# Mutating a minibinder against an acyl carrier protein

A leucine sat near the start of a target helix, its greasy side chain marking one end of a site otherwise rich in glutamate. The target was an acyl carrier protein from Streptomyces, and its partner was a helical minibinder of 68 residues.

Target sequence: MTVPTVPTREEIVAQLAEILHEVAGVVPAEVTEEKSLVEELDVDSLAMAEVIVVAEERFGIELPEEEMKDMRTVLDIVIRVEKRAAS

Starting binder: MSREELAELLNRLRARGLSIRSIARAISLLSGDDEELIRELIDDAERKDFSLEDLADYIYDAIERAKQ

Co-folded model of the target and the binder:
């Protein structure tokens, strides 16, 4: 029996840390909810697009394009992943 | 988005094994172009067995033509 499991916030952050490391070389230990993607983690626009689509595939969700301008911190991505995964 | 950036993105995403849908979405996010159009172009190119370079040229030229 397979039941879809909504990931915990901690699991989402851990997965994003892996994605950020794979895509942009970010040190996973530096990834916390309050970190700014551009200013603190040095994620540029190419990397950002890649992070988003990798996250969509890993979590099995779609993140609305119009909300990307509001994704400034790791937490901003986390809350949207939570919202979409609970749908 | 430049032709070189498109080719780089395609190369990285295909190496990760991402779906055509995810690749089309990444291109759409960077270029601002229609995701459905891009997805159809990639799907068509896959049926035609395009190389990575030919795929990038195909998509780039199609996107530029659509802007006219």
């Amino acid at each position: 029996m397979t039941v879809p499991t909504v990931p915990t916030r901690e699991e989402i952050v851990a997965q994003l840390a892996e994605i950020l490391h794979e895509v942009a070389g970010v040190v996973p230990a530096e990834v916390t909810e309050e970190k700014s993607l551009v200013e603190e983690l040095d994620v540029d626009s190419l990397a950002m697009a890649e992070v988003i689509v990798v996250a969509e595939e890993r979590f099995g969700i779609e993140l609305p394009e119009e909300e990307m301008k509001d994704m400034r911190t790791v937490l901003d991505i986390v809350i949207r992943v939570e919202k979409r995964a609970a749908s | 988005m430049s032709r070189e950036e498109l080719a780089e993105l395609l190369n990285r995403l295909r190496a990760r094994g991402l779906s055509i849908r995810s690749i089309a979405r990444a291109i759409s996010l960077l270029s601002g172009d229609d995701e459905e159009l891009i997805r159809e172009l990639i799907d068509d190119a896959e049926r035609k067995d395009f190389s990575l370079e030919d795929l990038a040229d195909y998509i780039y030229d199609a996107i530029e033509r659509a802007k006219q």

From that leucine, L46, a nonpolar strip ran through target A49, I52 and V53, bordered by target E50, E56, E57, E62 and E65. The binder covered it with helices 1 and 2 and the loop between them.

All structures and binding changes described here were computed, not measured at the bench. Each mutant was made from, and compared with, the baseline, meaning the best design up to that point.

## L9W

Binder L9, in helix 1, rested against target L46. With L9W, the binder was expected to bind less tightly. The tryptophan kept that contact, reached target A49 and hydrogen-bonded to target E50, while binder M1 also met target L46. However, binder L30 lost its hold on target A49, suggesting that the large ring gained ground at a neighbor's expense.

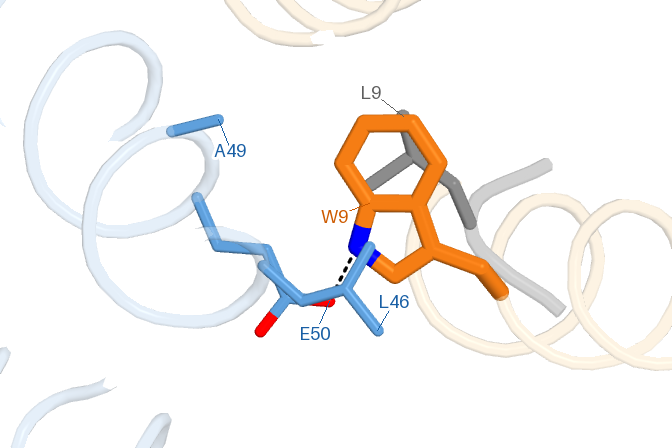
L9W, with the old side chain in gray, the new one in orange and target L46, A49 and E50 in blue. Here and below, any dashes link polar atoms that lie close in one sampled model; the text counts only contacts that most of the models share.

## L18F

Binder L18 lay in the loop after helix 1, against target E57. Introducing L18F decreased the predicted affinity. The phenylalanine touched target V54 as well as E57, but binder S19 lost its hydrogen bonds to that glutamate, and binder S22 no longer packed against it. The ring probably disturbed the seating of the loop.

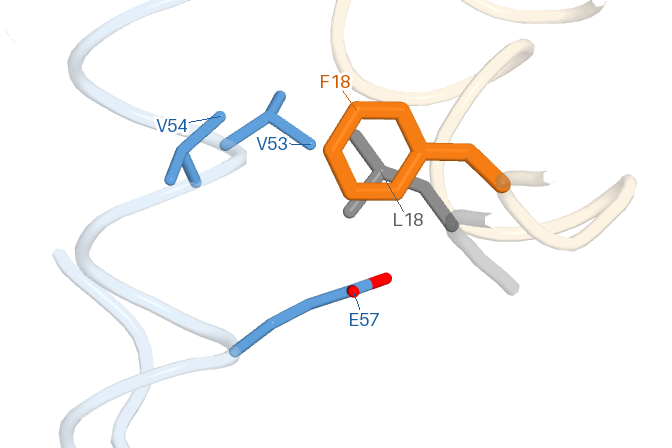
L18F beside target V53, V54 and E57.

## L18Y

The same leucine next to target E57 was changed to tyrosine. Once the binder acquired L18Y, the complex was predicted to be less stable. This ring also reached target V54 and E57, while the backbone hydrogen bond from binder S19 to target E57 disappeared, as did the contact between binder L30 and target A49. With or without a hydroxyl, an aromatic side chain seemed to fit poorly here.

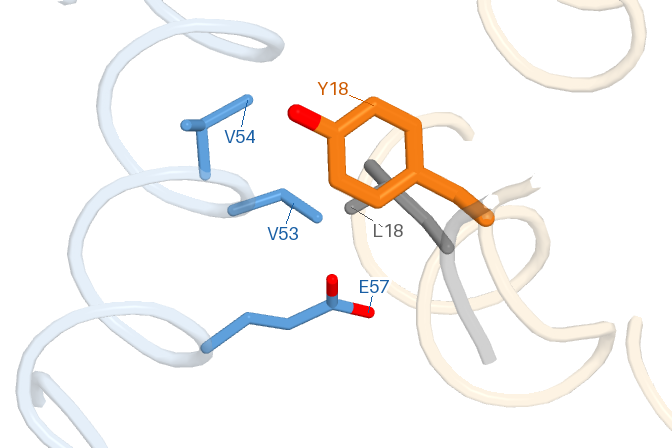
L18Y beside target V53, V54 and E57.

## L30E

Binder L30, in helix 2, lay against target S45, L46 and A49. When evaluated, the L30E mutant was predicted to bind more weakly than the baseline. Glutamate retained those neighbors and added a hydrogen bond to target S45. That bond probably could not repay the cost of stripping water from a carboxylate in such nonpolar surroundings.

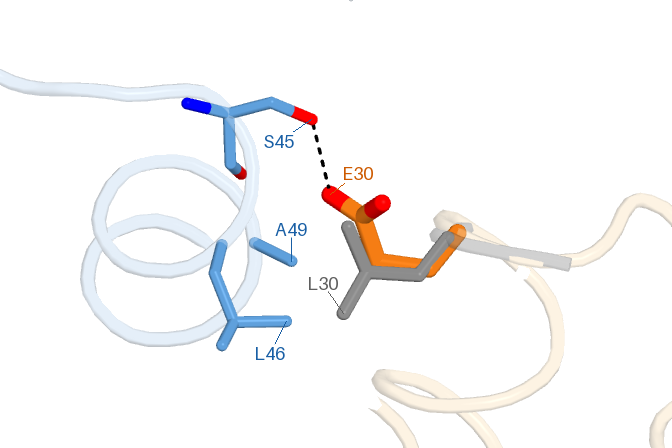
L30E with target S45, L46 and A49.

## R25K

Binder R25, in helix 2, lay across target V53 and E56, formed a salt bridge with the latter and hydrogen-bonded to the backbone of target L63. The modelled interaction benefited from R25K, and this mutant became the baseline.

Lysine preserved all of these interactions, and the only addition was a close approach between binder E35 and target E65, both negative. The contacts therefore did not explain the gain, although the smaller charged tip may have fitted more easily.

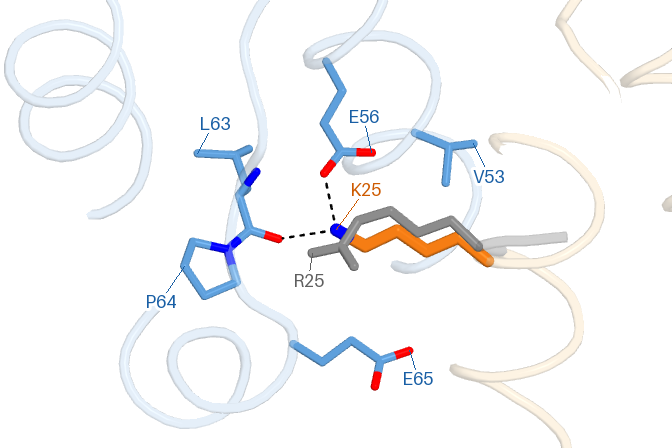
R25K among target V53, E56, L63, P64 and E65.

## L13R and S19H

Binder L13, in helix 1, touched target E50, while binder S19, in the loop, hydrogen-bonded to target E57. The joint effect of L13R and S19H was a large reduction in predicted target engagement. The mutant could not be placed reliably on the target, so its contacts were unknown. Crowding by arginine or loss of the serine's bonding might have been responsible, but the mutations were not tested separately.

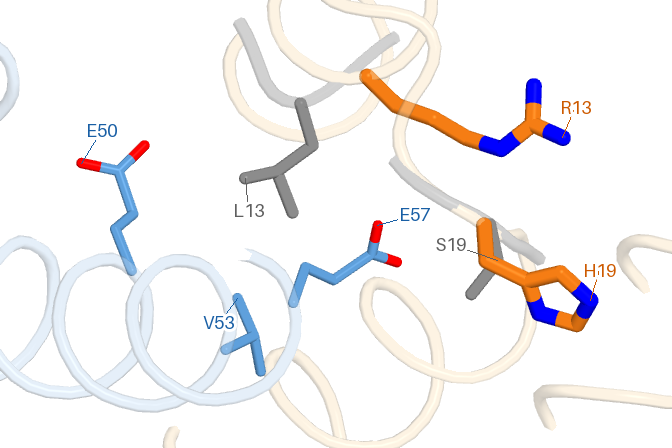
The L13R and S19H mutant laid onto the earlier design's pose, with target E50, V53 and E57.

## L18A and K25F

Binder L18 touched target E57, and binder K25 engaged target V53, E56 and the L63 backbone. With L18A and K25F, the binder was expected to bind far less tightly.

The alanine only grazed target V53 and E57, and binder S19 lost its hydrogen bonds to that glutamate. The phenylalanine lay against target I52, E56 and E65 but could supply neither salt bridge nor hydrogen bond. Either mutation could have caused the decline, which new contacts from binder E5 and E8 to target L46 did not offset.

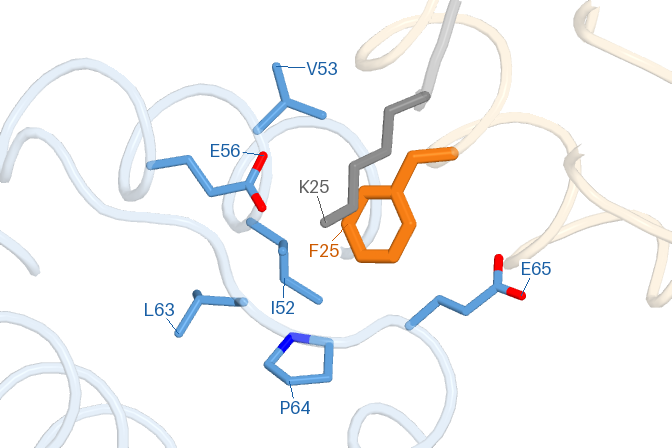
K25F with target residues including I52, V53, E56 and E65.

## R16F

In the baseline, binder R16 of helix 1 donated a hydrogen bond to the backbone of target E22. Introducing R16F left the predicted affinity about the same, and the mutation was not kept. The ring settled against target E22, V23 and V54, and binder L18 also reached target V54. Nonpolar packing apparently made up for the lost hydrogen bond.

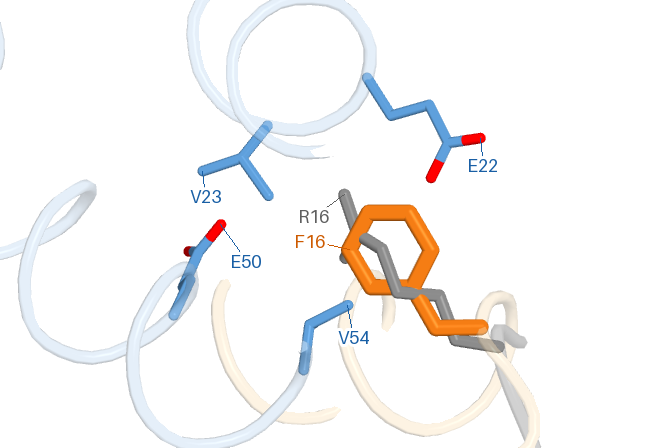
R16F near target E22, V23, E50 and V54.

## E35A

Binder E35, in helix 3, sat close to the like charge of target E65. Once the binder acquired E35A, the complex was computed to be less stable. Alanine scarcely reached target E65, and binder R12 lost its hydrogen bond to the backbone of target V23. Relieving repulsion would ordinarily help, so the local contacts did not account for this result; a shift in the binder's position may have contributed.

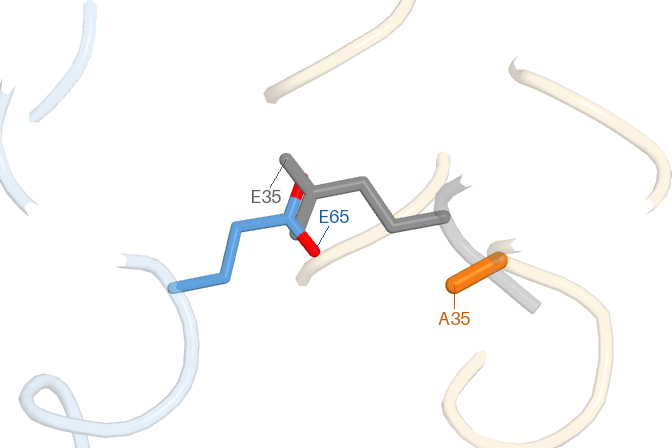
E35A near target E65, with the old binder laid onto the new pose.

## I42V and L55E

Neither binder I42, in helix 3, nor binder L55, in helix 4, made lasting contact with the target. On evaluation, the mutant carrying I42V and L55E was predicted to bind more strongly, and both mutations joined R25K in the baseline.

The new side chains likewise had no steady target partner. Elsewhere, binder E8 came against target L46, and binder L9 left target E50. An indirect effect on the helical bundle was plausible, but the contacts gave no clear explanation, and neither mutation could be credited alone.

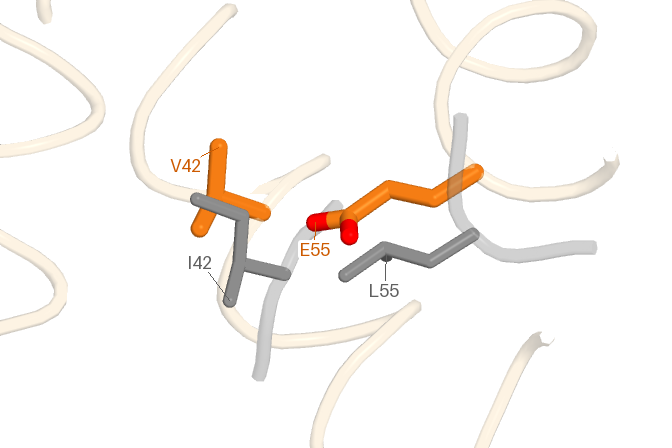
I42V and L55E, with no target residue close enough to be drawn.

## E5Y

Binder E5, early in helix 1, only brushed target L46. The predicted interaction suffered with E5Y. Tyrosine packed against that leucine, and binder L30 regained contact with target A49. These additions left the decline unexplained, a reminder that more contact need not mean a better design.

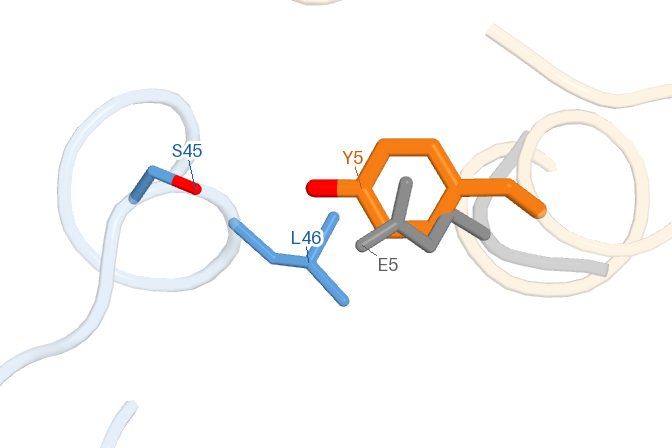
E5Y beside target S45 and L46.

## R12L

Binder R12, in helix 1, touched target L46, formed a salt bridge with target E50 and hydrogen-bonded to the backbone of target V23. The effect of R12L was to reduce predicted engagement relative to the baseline. Leucine merely lay against target E50. The likely cost was leaving a carboxylate and a backbone carbonyl without their polar partner.

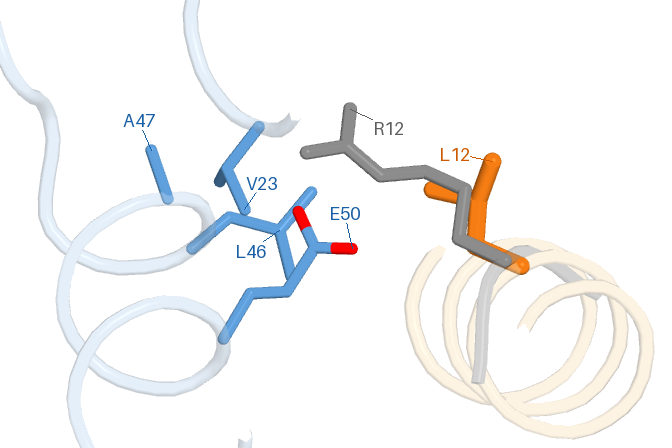
R12L with target V23, L46, A47 and E50.

## S22K

Binder S22, in helix 2, touched target E57 and hydrogen-bonded to it. With S22K, the binder was expected to bind more tightly, and the mutation was carried into the baseline.

Lysine formed salt bridges with target E56 and E62. Binder S19 lost its hydrogen bonds to target E57, while binder R16 gave up the backbone of target E22 and met target V54. Placing a long, positive side chain between acidic residues probably outweighed the losses. The S19 bonds were thus dispensable here, so their loss alone might not explain the earlier loop mutants.

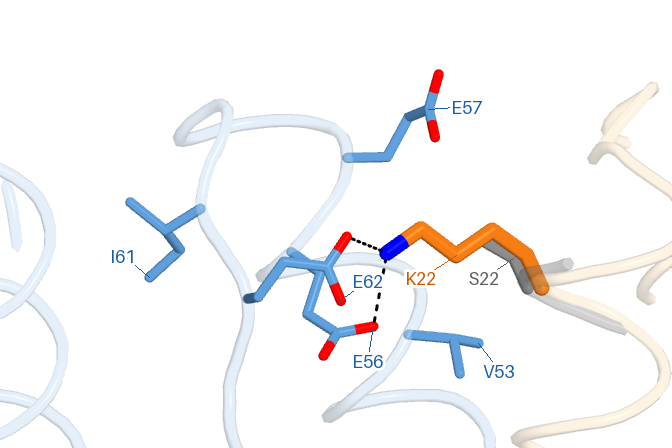
S22K among target V53, E56, E57, I61 and E62.

## L29F

Binder L29, in helix 2, nestled among target A49, I52, E65 and M68. Introducing L29F lowered the computed affinity. The ring reached target M48 but left target E65, and binder L30 lost contact with target L46. Although binder L9 and R16 gained packing, the larger side chain probably kept this end of helix 2 from seating as well.

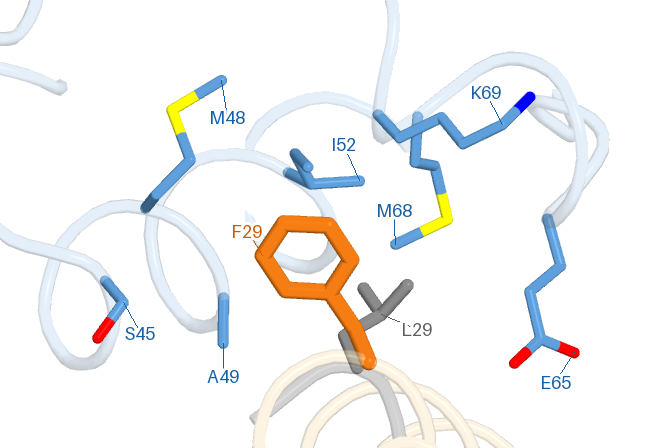
L29F with target residues including M48, A49, I52, E65 and M68.

## R12H

Binder R12 still paired with target E50 and bonded to the backbone of target V23. Once the binder acquired R12H, the complex was predicted to be about as stable as before, so the baseline kept its arginine. Histidine lay against target E50 and hydrogen-bonded to it, without the salt bridge or the backbone bond. Taken with R12L, this suggested that a polar partner for target E50 mattered more than a full charge.

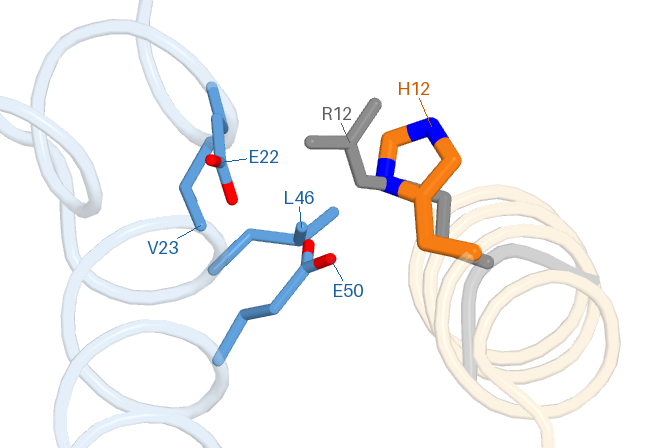
R12H near target E22, V23, L46 and E50.

## L18E

In the loop, binder L18 still rested on target E57. When evaluated, the L18E mutant was predicted to bind far more weakly than the baseline. The glutamate left target E57 and barely reached target V54. Helix 1 changed partners too: binder R12 exchanged target V23 for D44 and L46, and binder R16 lost a salt bridge to target E22. Repulsion from target E57, along with lost nonpolar packing, may have displaced the binder.

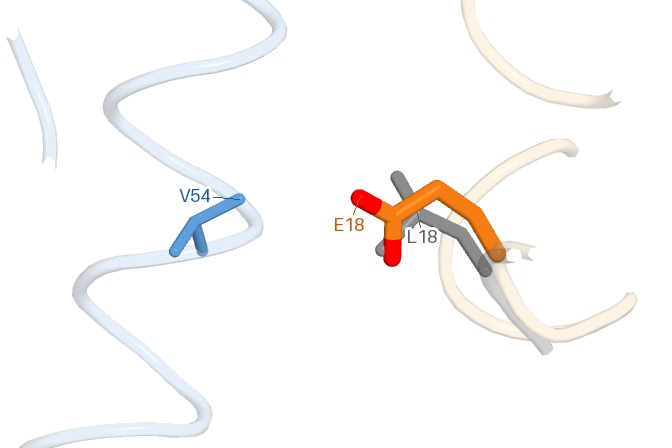
L18E near target V54, with the old binder laid onto the new pose.

## L29F and K67S

Binder L29 contacted target A49, I52, E65 and M68, whereas binder K67, in helix 4, had no persistent partner on the target. The modelled interaction suffered when L29F and K67S were combined. Phenylalanine gained target M48 but lost I52 and E65, and binder L30 again left target L46. The serine made no lasting contact. The resemblance to L29F alone pointed to the ring as the likely cause, with no rescue by K67S.

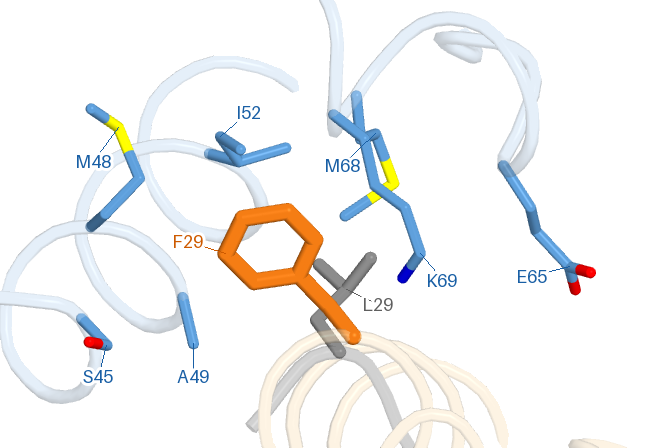
L29F in the double mutant, with target residues including M48, A49, I52 and M68.

## The design with S22K, R25K, I42V and L55E

The best design overall carried S22K, R25K, I42V and L55E. Its predicted binding was far better than that of the starting binder, and its interface was modelled with confidence.

Final binder: MSREELAELLNRLRARGLSIRKIAKAISLLSGDDEELIRELVDDAERKDFSLEDEADYIYDAIERAKQ

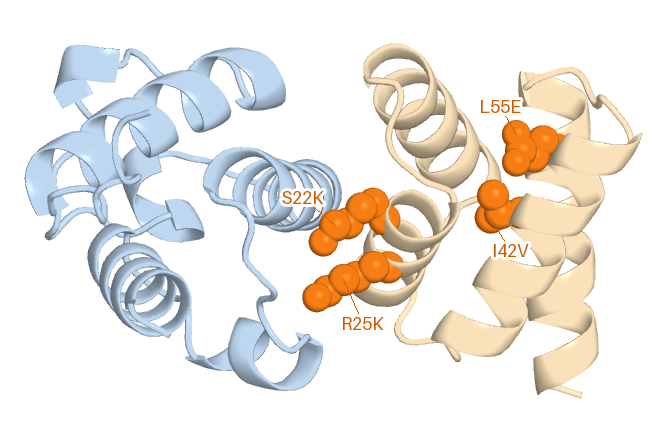
The whole final complex, with the target in pale blue, the binder in pale orange and the side chains changed by S22K, R25K, I42V and L55E as orange spheres.

## What this target wanted from a binder

The predictions favored moderately sized aliphatic side chains along the nonpolar strip. Binder L9 and L30 covered target L46, binder A26 lay over target A49 and V53, and binder L29 fitted against target I52 and M68. In the loop, binder L18 was preferred to every replacement tried beside target E57.

Around this strip, the predictions favored positive or hydrogen-bonding partners for the glutamates. Lysine was preferred at binder positions 22 and 25, where, together with binder R21, it engaged target E56 and E62. Binder position 12 appeared to need a polar partner for target E50, either arginine or histidine, while position 16 accepted arginine or phenylalanine. Away from the interface, binder V42 and E55 were favored as a pair, for uncertain reasons.

The changes to avoid, by these predictions, were aromatic rings at binder positions 5, 9, 18 and 29, glutamate at 18 or 30, leucine at 12 and alanine at 35, along with the pairs L13R with S19H and L18A with K25F. Overall, the predictions favored keeping the interface leucines and matching the acidic border over adding bulk to gain contact.